# Side chains at the interface of a minibinder and a PilZ domain protein

The target is a PilZ domain-containing protein from Bacillaceae.

Target sequence: MRFKRQEAFRYQFGQPLPCTFRIVRIDNKEIESDKGAAEIHDISPRGMRIKTSLDIPPRPRDIQIEVTFMLNDVEFSFIGTLVWQRKTTGDYYYGLQLLLSFQQEEILIREIKRYAVLHNSRQRP

Starting binder sequence: MSEEEEYGEEEYLSEEEYLERVERYARQFGKEYEEVESQPGLSEAERRFLILKVYLKNLAKAQARQ

Folding the sequences together gives this model.
């Protein structure tokens, strides 16, 4: 009943989605950080891939961030853990592992499906 | 996408390289950085954490400078 969820719900944005983030925890210590700007390249209930010019090495520290974005005029704010970093020319990609409640996952899936219909009229859900 | 997550695990910084990058970024905020450097009695771990906080508290400025 649940094994379709993972493969059916990884969404790659045709145009990367803007977001902001802040660091909220390092090695079990709460942190007050400024906001950084990034863009989301893909998303699922388990994770997302973002791109930013900011260099935030995820190792050897354990770093949690809060990512905020708008999708269909709905604001989402998720806590995730930086898992990996890949340097590109002038920018960095980050993989985040998300910590979603069941309710957050349901809302996210619903809004991604709505977004996909609006931006990919040929694609069936 | 799943495959790309595994590509990201390949390059780890050594502790020294990590500290060097963070410290370089934090030096751009000179007064805050010097405040940490001038504090006596900090352990190495405490000093490094405070320097990281200097950088993180100024992320918007750091992003604008590149």
């Amino acid at each position: 009943m649940r094994f379709k969820r993972q493969e059916a719900f990884r969404y790659q944005f045709g145009q990367p989605l803007p977001c902001t983030f802040r660091i909220v925890r390092i090695d079990n210590k709460e942190i007050e950080s400024d906001k950084g700007a990034a863009e989301i390249h893909d998303i699922s209930p388990r994770g997302m891939r973002i791109k930013t010019s900011l260099d935030i090495p995820p190792r050897p520290r354990d770093i949690q961030i809060e990512v905020t974005f708008m999708l269909n005029d709905v604001e989402f704010s998720f806590i995730g853990t930086l898992v990996w970093q890949r340097k590109t020319t002038g920018d960095y990609y980050y993989g985040l592992q998300l910590l979603l409640s069941f309710q957050q996952e349901e809302i996210l899936i619903r809004e991604i499906k709505r977004y996909a219909v609006l931006h990919n009229s040929r694609q069936r859900p | 996408m799943s495959e790309e997550e595994e590509y990201g695990e390949e390059e780890y910084l050594s502790e020294e390289e990590y500290l060097e990058r963070v410290e370089r970024y934090a030096r751009q905020f000179g007064k805050e950085y010097e405040e940490v450097e001038s504090q006596p009695g900090l352990s190495e771990a405490e000093r490094r954490f405070l320097i990281l906080k200097v950088y993180l508290k100024n992320l918007a400025k750091a992003q604008a400078r590149q």

All structures and effects on binding here are a model's predictions, plausible but not measured.

## The C-terminal half of helix 2

Trial 1 makes the swap Q63L in the starting binder, the first reference, and is computed to be unfavorable. Q63, near the end of binder helix 2, hydrogen-bonds to target T52, S53 and the backbone of A37. Leucine's side chain cannot make these bonds, which may be why the variant has no reliable placement on the target.

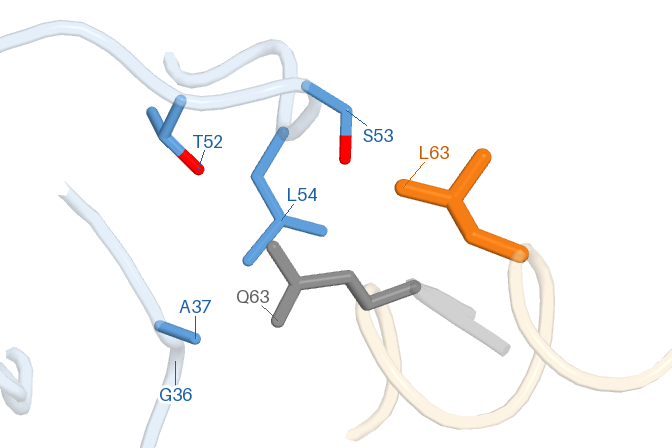
Q63L laid onto the earlier design's pose, with the old side chain gray, the new one orange, and target residues including A37, T52 and S53 blue. Throughout, dashed lines are the polar contacts of just the one model drawn; only those that persist from model to model count as bonds in the text.

Trial 2 is L59I, and the predicted effect is positive. On helix 2, the leucine rests against target D34 and L54. Isoleucine keeps both, adds target F21, I23, K35 and G36, and makes a backbone hydrogen bond to D34. Its branching may fit this surface better, though new contacts also appear at binder Y7, E15 and Y18. As the best design so far, this becomes the reference.

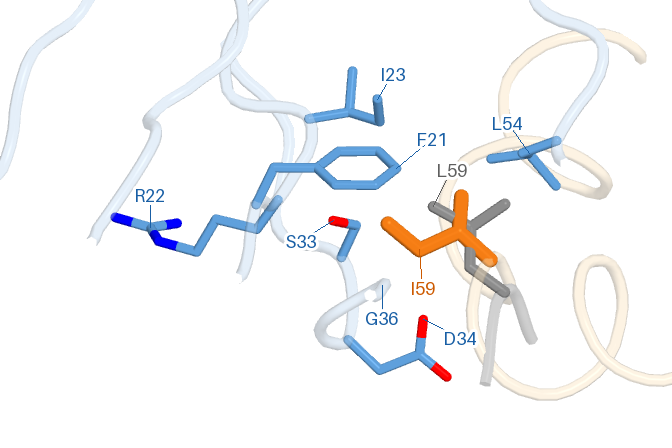
L59I among target F21, I23, D34 and L54.

Trial 3 pairs R21Y with Q63F and is expected to hurt badly. Binder R21, on helix 1, forms a salt bridge with target D55, while binder Q63 hydrogen-bonds to target A37 and T52. The aromatic replacements remove both the charge and the amide, and no dependable complex is predicted. The blame cannot be divided between them.

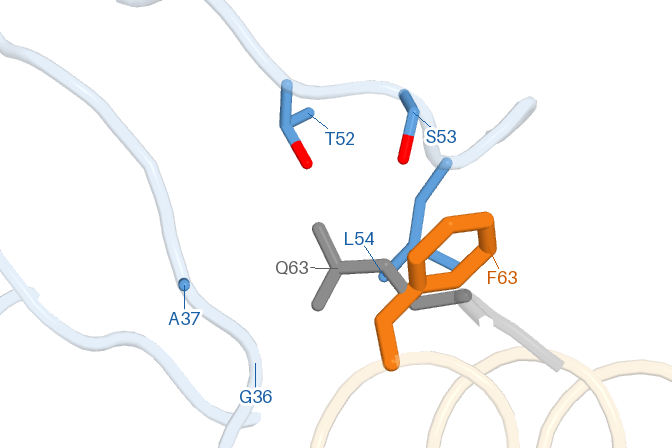
Q63F beside target A37, T52 and S53.

In trial 4, L56W has a negative predicted effect. L56 on helix 2 nestles against target I23 and I26, whereas the tryptophan variant cannot be placed with confidence. Both side chains are hydrophobic, so bulk is the likelier problem. The reference still carries only L59I.

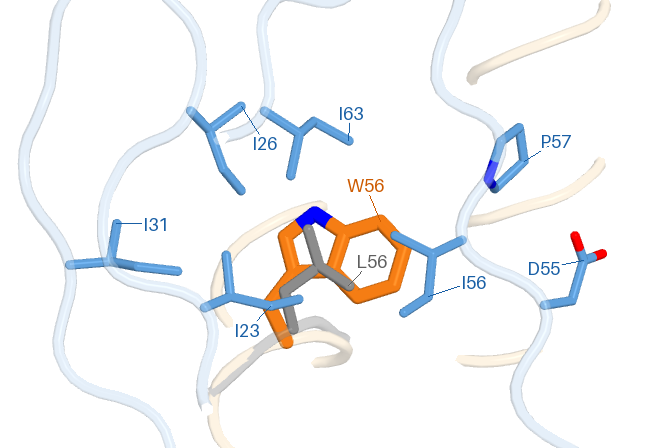
L56W near target I23, I26 and I56.

## The N-terminal loop and the contact face of helix 2

Trial 5, S2N, is computed to be about neutral. Neither serine nor asparagine holds a lasting contact from this spot in the binder's N-terminal loop, so there is probably little to gain or lose. The swap is not kept.

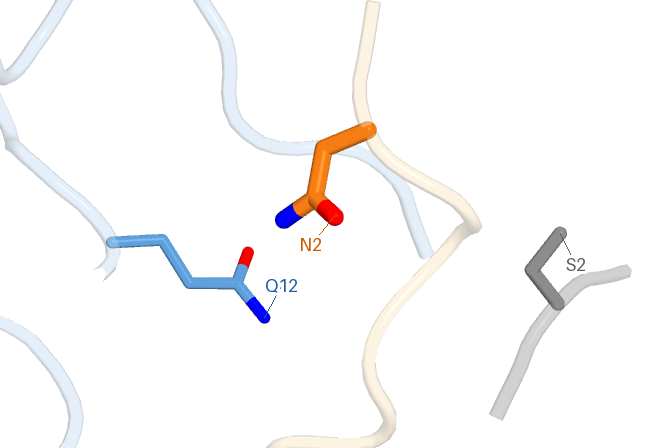
S2N with target Q12, the old binder laid onto the new pose.

Trial 6 combines F49W and A60V, and the pair is expected to help. Both lie on helix 2. F49 touches target I26 and K29; tryptophan also reaches target I31 and R61 and hydrogen-bonds to the I26 backbone, something its ring NH allows. Valine extends position 60 from target D34 alone to I23, K35 and L54 as well.

The binder shifts, bringing its E15 and L19 against target P60 while giving up some contacts with target P57 and R61. Fuller coverage of the hydrophobic surface plausibly explains the gain, but neither swap can be credited alone. Both enter the reference.

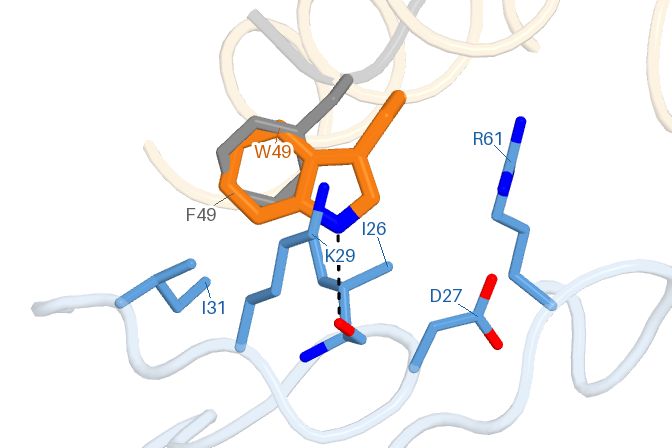
F49W with target I26, K29, I31 and R61.

Trial 7, R21F with K53M, is computed to be strongly unfavorable, and neither swap is kept. In the reference, binder R21 pairs with target D55, and K53 on helix 2 lies along target I31. With both positive charges removed, the binder's position becomes uncertain. The lost salt bridge is a suspect, as in trial 3, but again R21 does not change alone.

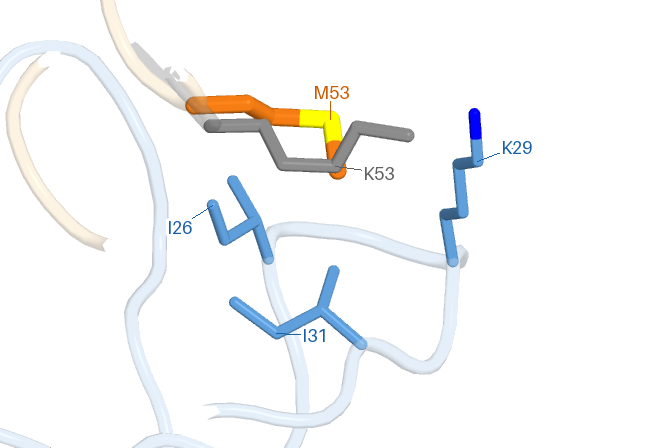
K53M near target I26, K29 and I31.

For trial 8, E5D with E10M, the predicted effect is large and negative. Neither glutamate in this binder loop has a stable target partner. D5 also finds none, while M10 meets target W84. The binder shifts, and its E15 and L19 leave target P60 as other contacts form. These exchanges do not clearly explain so large a loss, but they show that a new contact need not be a gain. The reference stands.

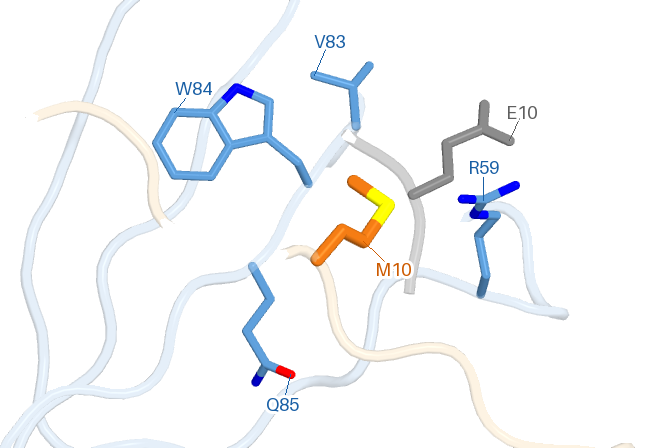
E10M near target V83, W84 and Q85, the old binder laid onto the new pose.

## Around target D55, I26 and P60

Trial 9 introduces Y25K, which is computed to be favorable. Y25 on helix 1 hydrogen-bonds to target D55 in the starting design but has no persistent partner in the current reference. Lysine forms a salt bridge with D55, and matching that negative charge probably accounts for the gain. Elsewhere, binder K57 gains a hydrogen bond to the target E32 backbone, and binder Y18 loses one to target Q85. K25 is carried forward.

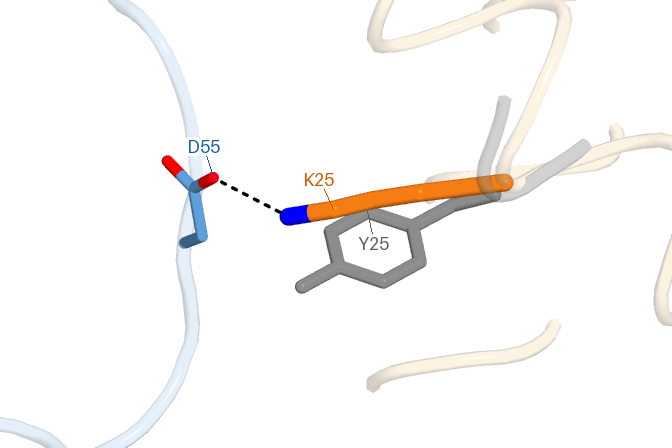
Y25K beside target D55.

Trial 10, W49E, is expected to hurt. Glutamate makes a salt bridge with target K29 and stays against R61, but gives up tryptophan's contacts with target I26 and I31, including the backbone hydrogen bond. The binder also shifts. A charge pair apparently cannot replace a broad ring over these isoleucines, so W49 stays.

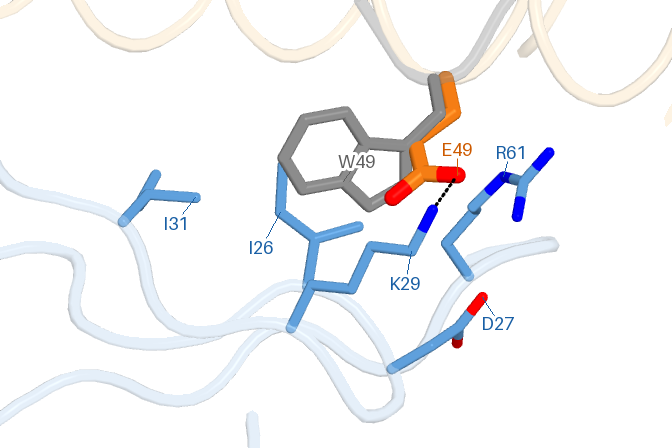
W49E with target I26, K29, I31 and R61.

Trial 11 makes Y18Q and L19Y together, with a positive predicted effect. On helix 1, Y18 spans target P57, R59 and P60, while glutamine touches only P60. Next door, the new tyrosine keeps leucine's contact with target P60 and adds a hydrogen bond to R61. Binder L13 also gains a backbone hydrogen bond to target R59. The ring may be better placed at 19 than at 18, although the swaps are not separated here. Both join the reference.

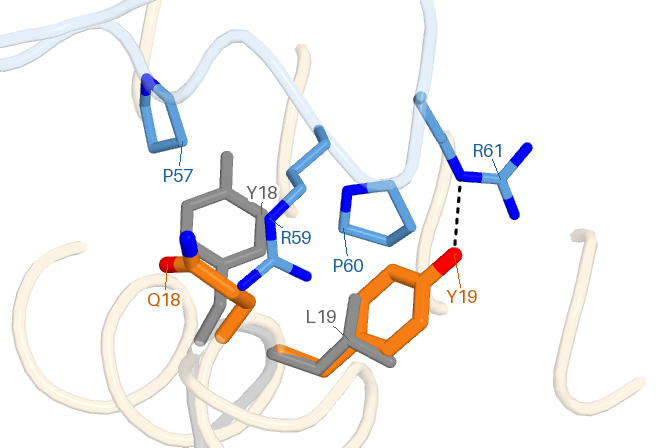
Y18Q and L19Y beside target P57, R59, P60 and R61.

Trial 12, Q18Y with W49F, is computed to be very unfavorable and is discarded. Tyrosine again spreads over target P57, R59 and P60, but phenylalanine loses target I31, R61 and the hydrogen bond to I26. Backbone hydrogen bonds from binder L13 to target R59 and from binder A45 to target R61 also disappear. The result fits a preference for tryptophan at 49, though position 18 may share the responsibility.

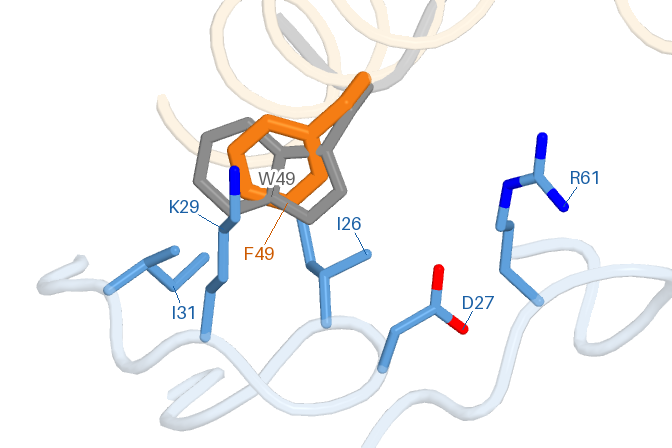
W49F with target I26, K29, I31 and R61.

## The hydrophobic patch and its rim

In trial 13, the predicted effect of I59E is negative. By now binder I59 touches only target L54, and glutamate touches it too, so the contacts alone do not explain the result. One likely cost is holding a charged group, which prefers water, against a nonpolar side chain. I59 remains.

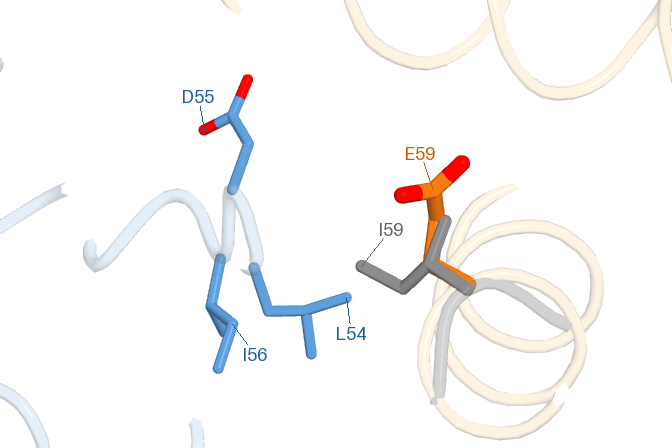
I59E beside target L54, D55 and I56.

Trial 14 joins V22M to L56F and is expected to hurt considerably. V22 on helix 1 only grazes target P57, whereas methionine lies against it. Phenylalanine keeps leucine's contacts with target I23, I26 and I56 and adds P57 and I63. However, binder K25 loses its salt bridge to target D55, and binder L13 and A45 lose their backbone hydrogen bonds. The added bulk may push these polar partners out of alignment. Neither swap is adopted.

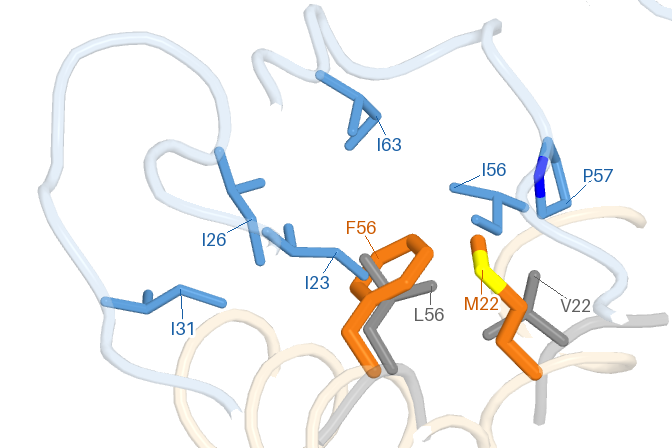
L56F and V22M among target I23, I26, I56, P57 and I63.

Trial 15 is K25E, computed to be strongly unfavorable. The swap replaces the lysine paired with target D55 by a like charge, and the variant finds no convincing bound position. Repulsion is a reasonable inference, since lysine outperforms neutral tyrosine here and glutamate falls far below lysine. The reference keeps K25.

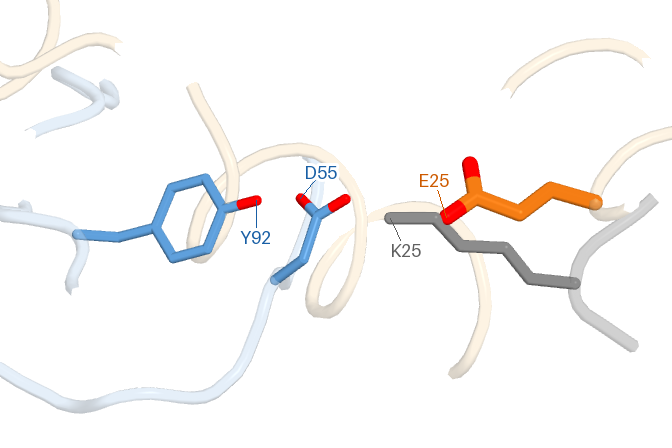
K25E laid onto the earlier design's pose, with target D55 and Y92.

Trial 16, Y19L with W49P, has a negative predicted effect. Leucine still touches target P60 but lacks tyrosine's hydrogen bond to R61. Proline retains only target R61 among tryptophan's partners and, having no backbone NH, may also strain helix 2. Binder E15 and V22 gain contacts with target R59 and P57 respectively, while binder L13 and A45 lose their backbone bonds. Either swap could be costly, and both are dropped.

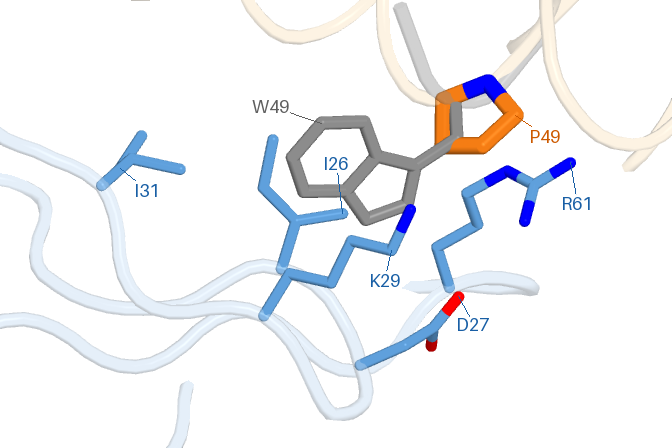
W49P with target I26, K29, I31 and R61.

Trial 17, E10G, is expected to make little difference. Glutamate and glycine alike only brush target Q85 from the binder's N-terminal loop, suggesting that this side chain contributes little. The reference is unchanged.

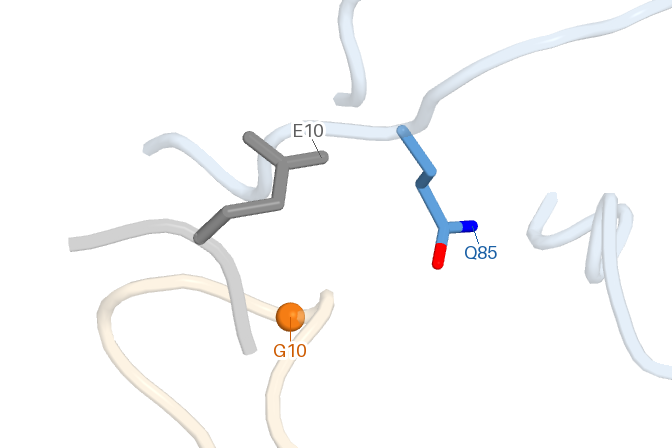
E10G with target Q85, the old binder laid onto the new pose.

In trial 18, V60H is computed to be highly unfavorable. Valine fits among target I23, D34, K35 and L54, but histidine keeps only D34. Along the same helix, binder L56 loses target I56, and binder Q63 loses its hold on target A37. The larger, more polar ring probably keeps this stretch of helix 2 from seating closely. V60 is retained.

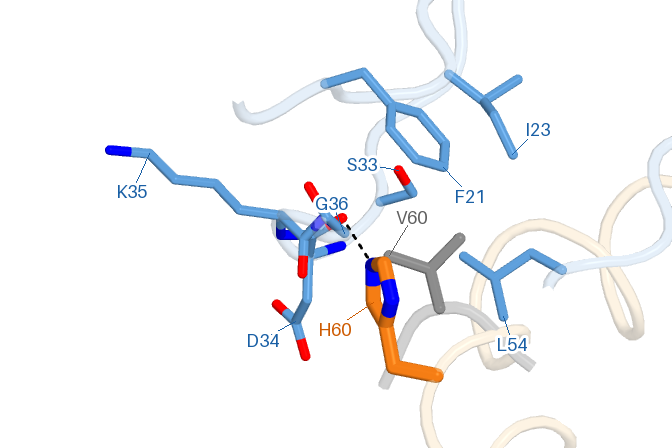
V60H among target I23, D34, K35 and L54.

## What this target wants from a binder

The best design is the reference from trial 11, carrying Y18Q, L19Y, Y25K, F49W, L59I and A60V. Relative to the start, their combined predicted effect is large and positive, and the interface is modelled with confidence.

Final binder sequence: MSEEEEYGEEEYLSEEEQYERVERKARQFGKEYEEVESQPGLSEAERRWLILKVYLKNIVKAQARQ

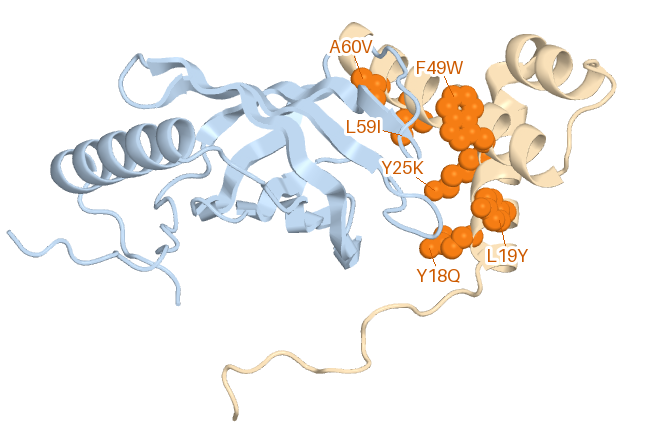
The whole final complex, with the target pale blue, the binder pale orange, and side chains that differ from the start as orange spheres.

The predictions favor a closely fitted hydrophobic face on binder helix 2, laid across target I23, I26, I31 and L54. Binder L52, L56, I59 and V60 supply modestly sized aliphatic side chains. Position 49 does best with tryptophan, which offers both a broad surface and a hydrogen bond to the target I26 backbone. At the other end, position 63 favors glutamine, bonded to target A37 and T52.

On helix 1, the predictions favor positive charge facing target D55, with direct support for binder K25 and less certain support for R21. They also favor binder Q18 and Y19 as a pair against target P60 and R61.

The swaps to avoid, according to the predictions, put bulky rings at binder positions 56 or 60, glutamate at 25, 49 or 59, or a nonpolar side chain at 63. The N-terminal loop tolerates S2N and E10G but not E5D with E10M, so even positions with little contact call for care. Added contacts are best judged together with the hydrogen bonds, salt bridges and packing they displace.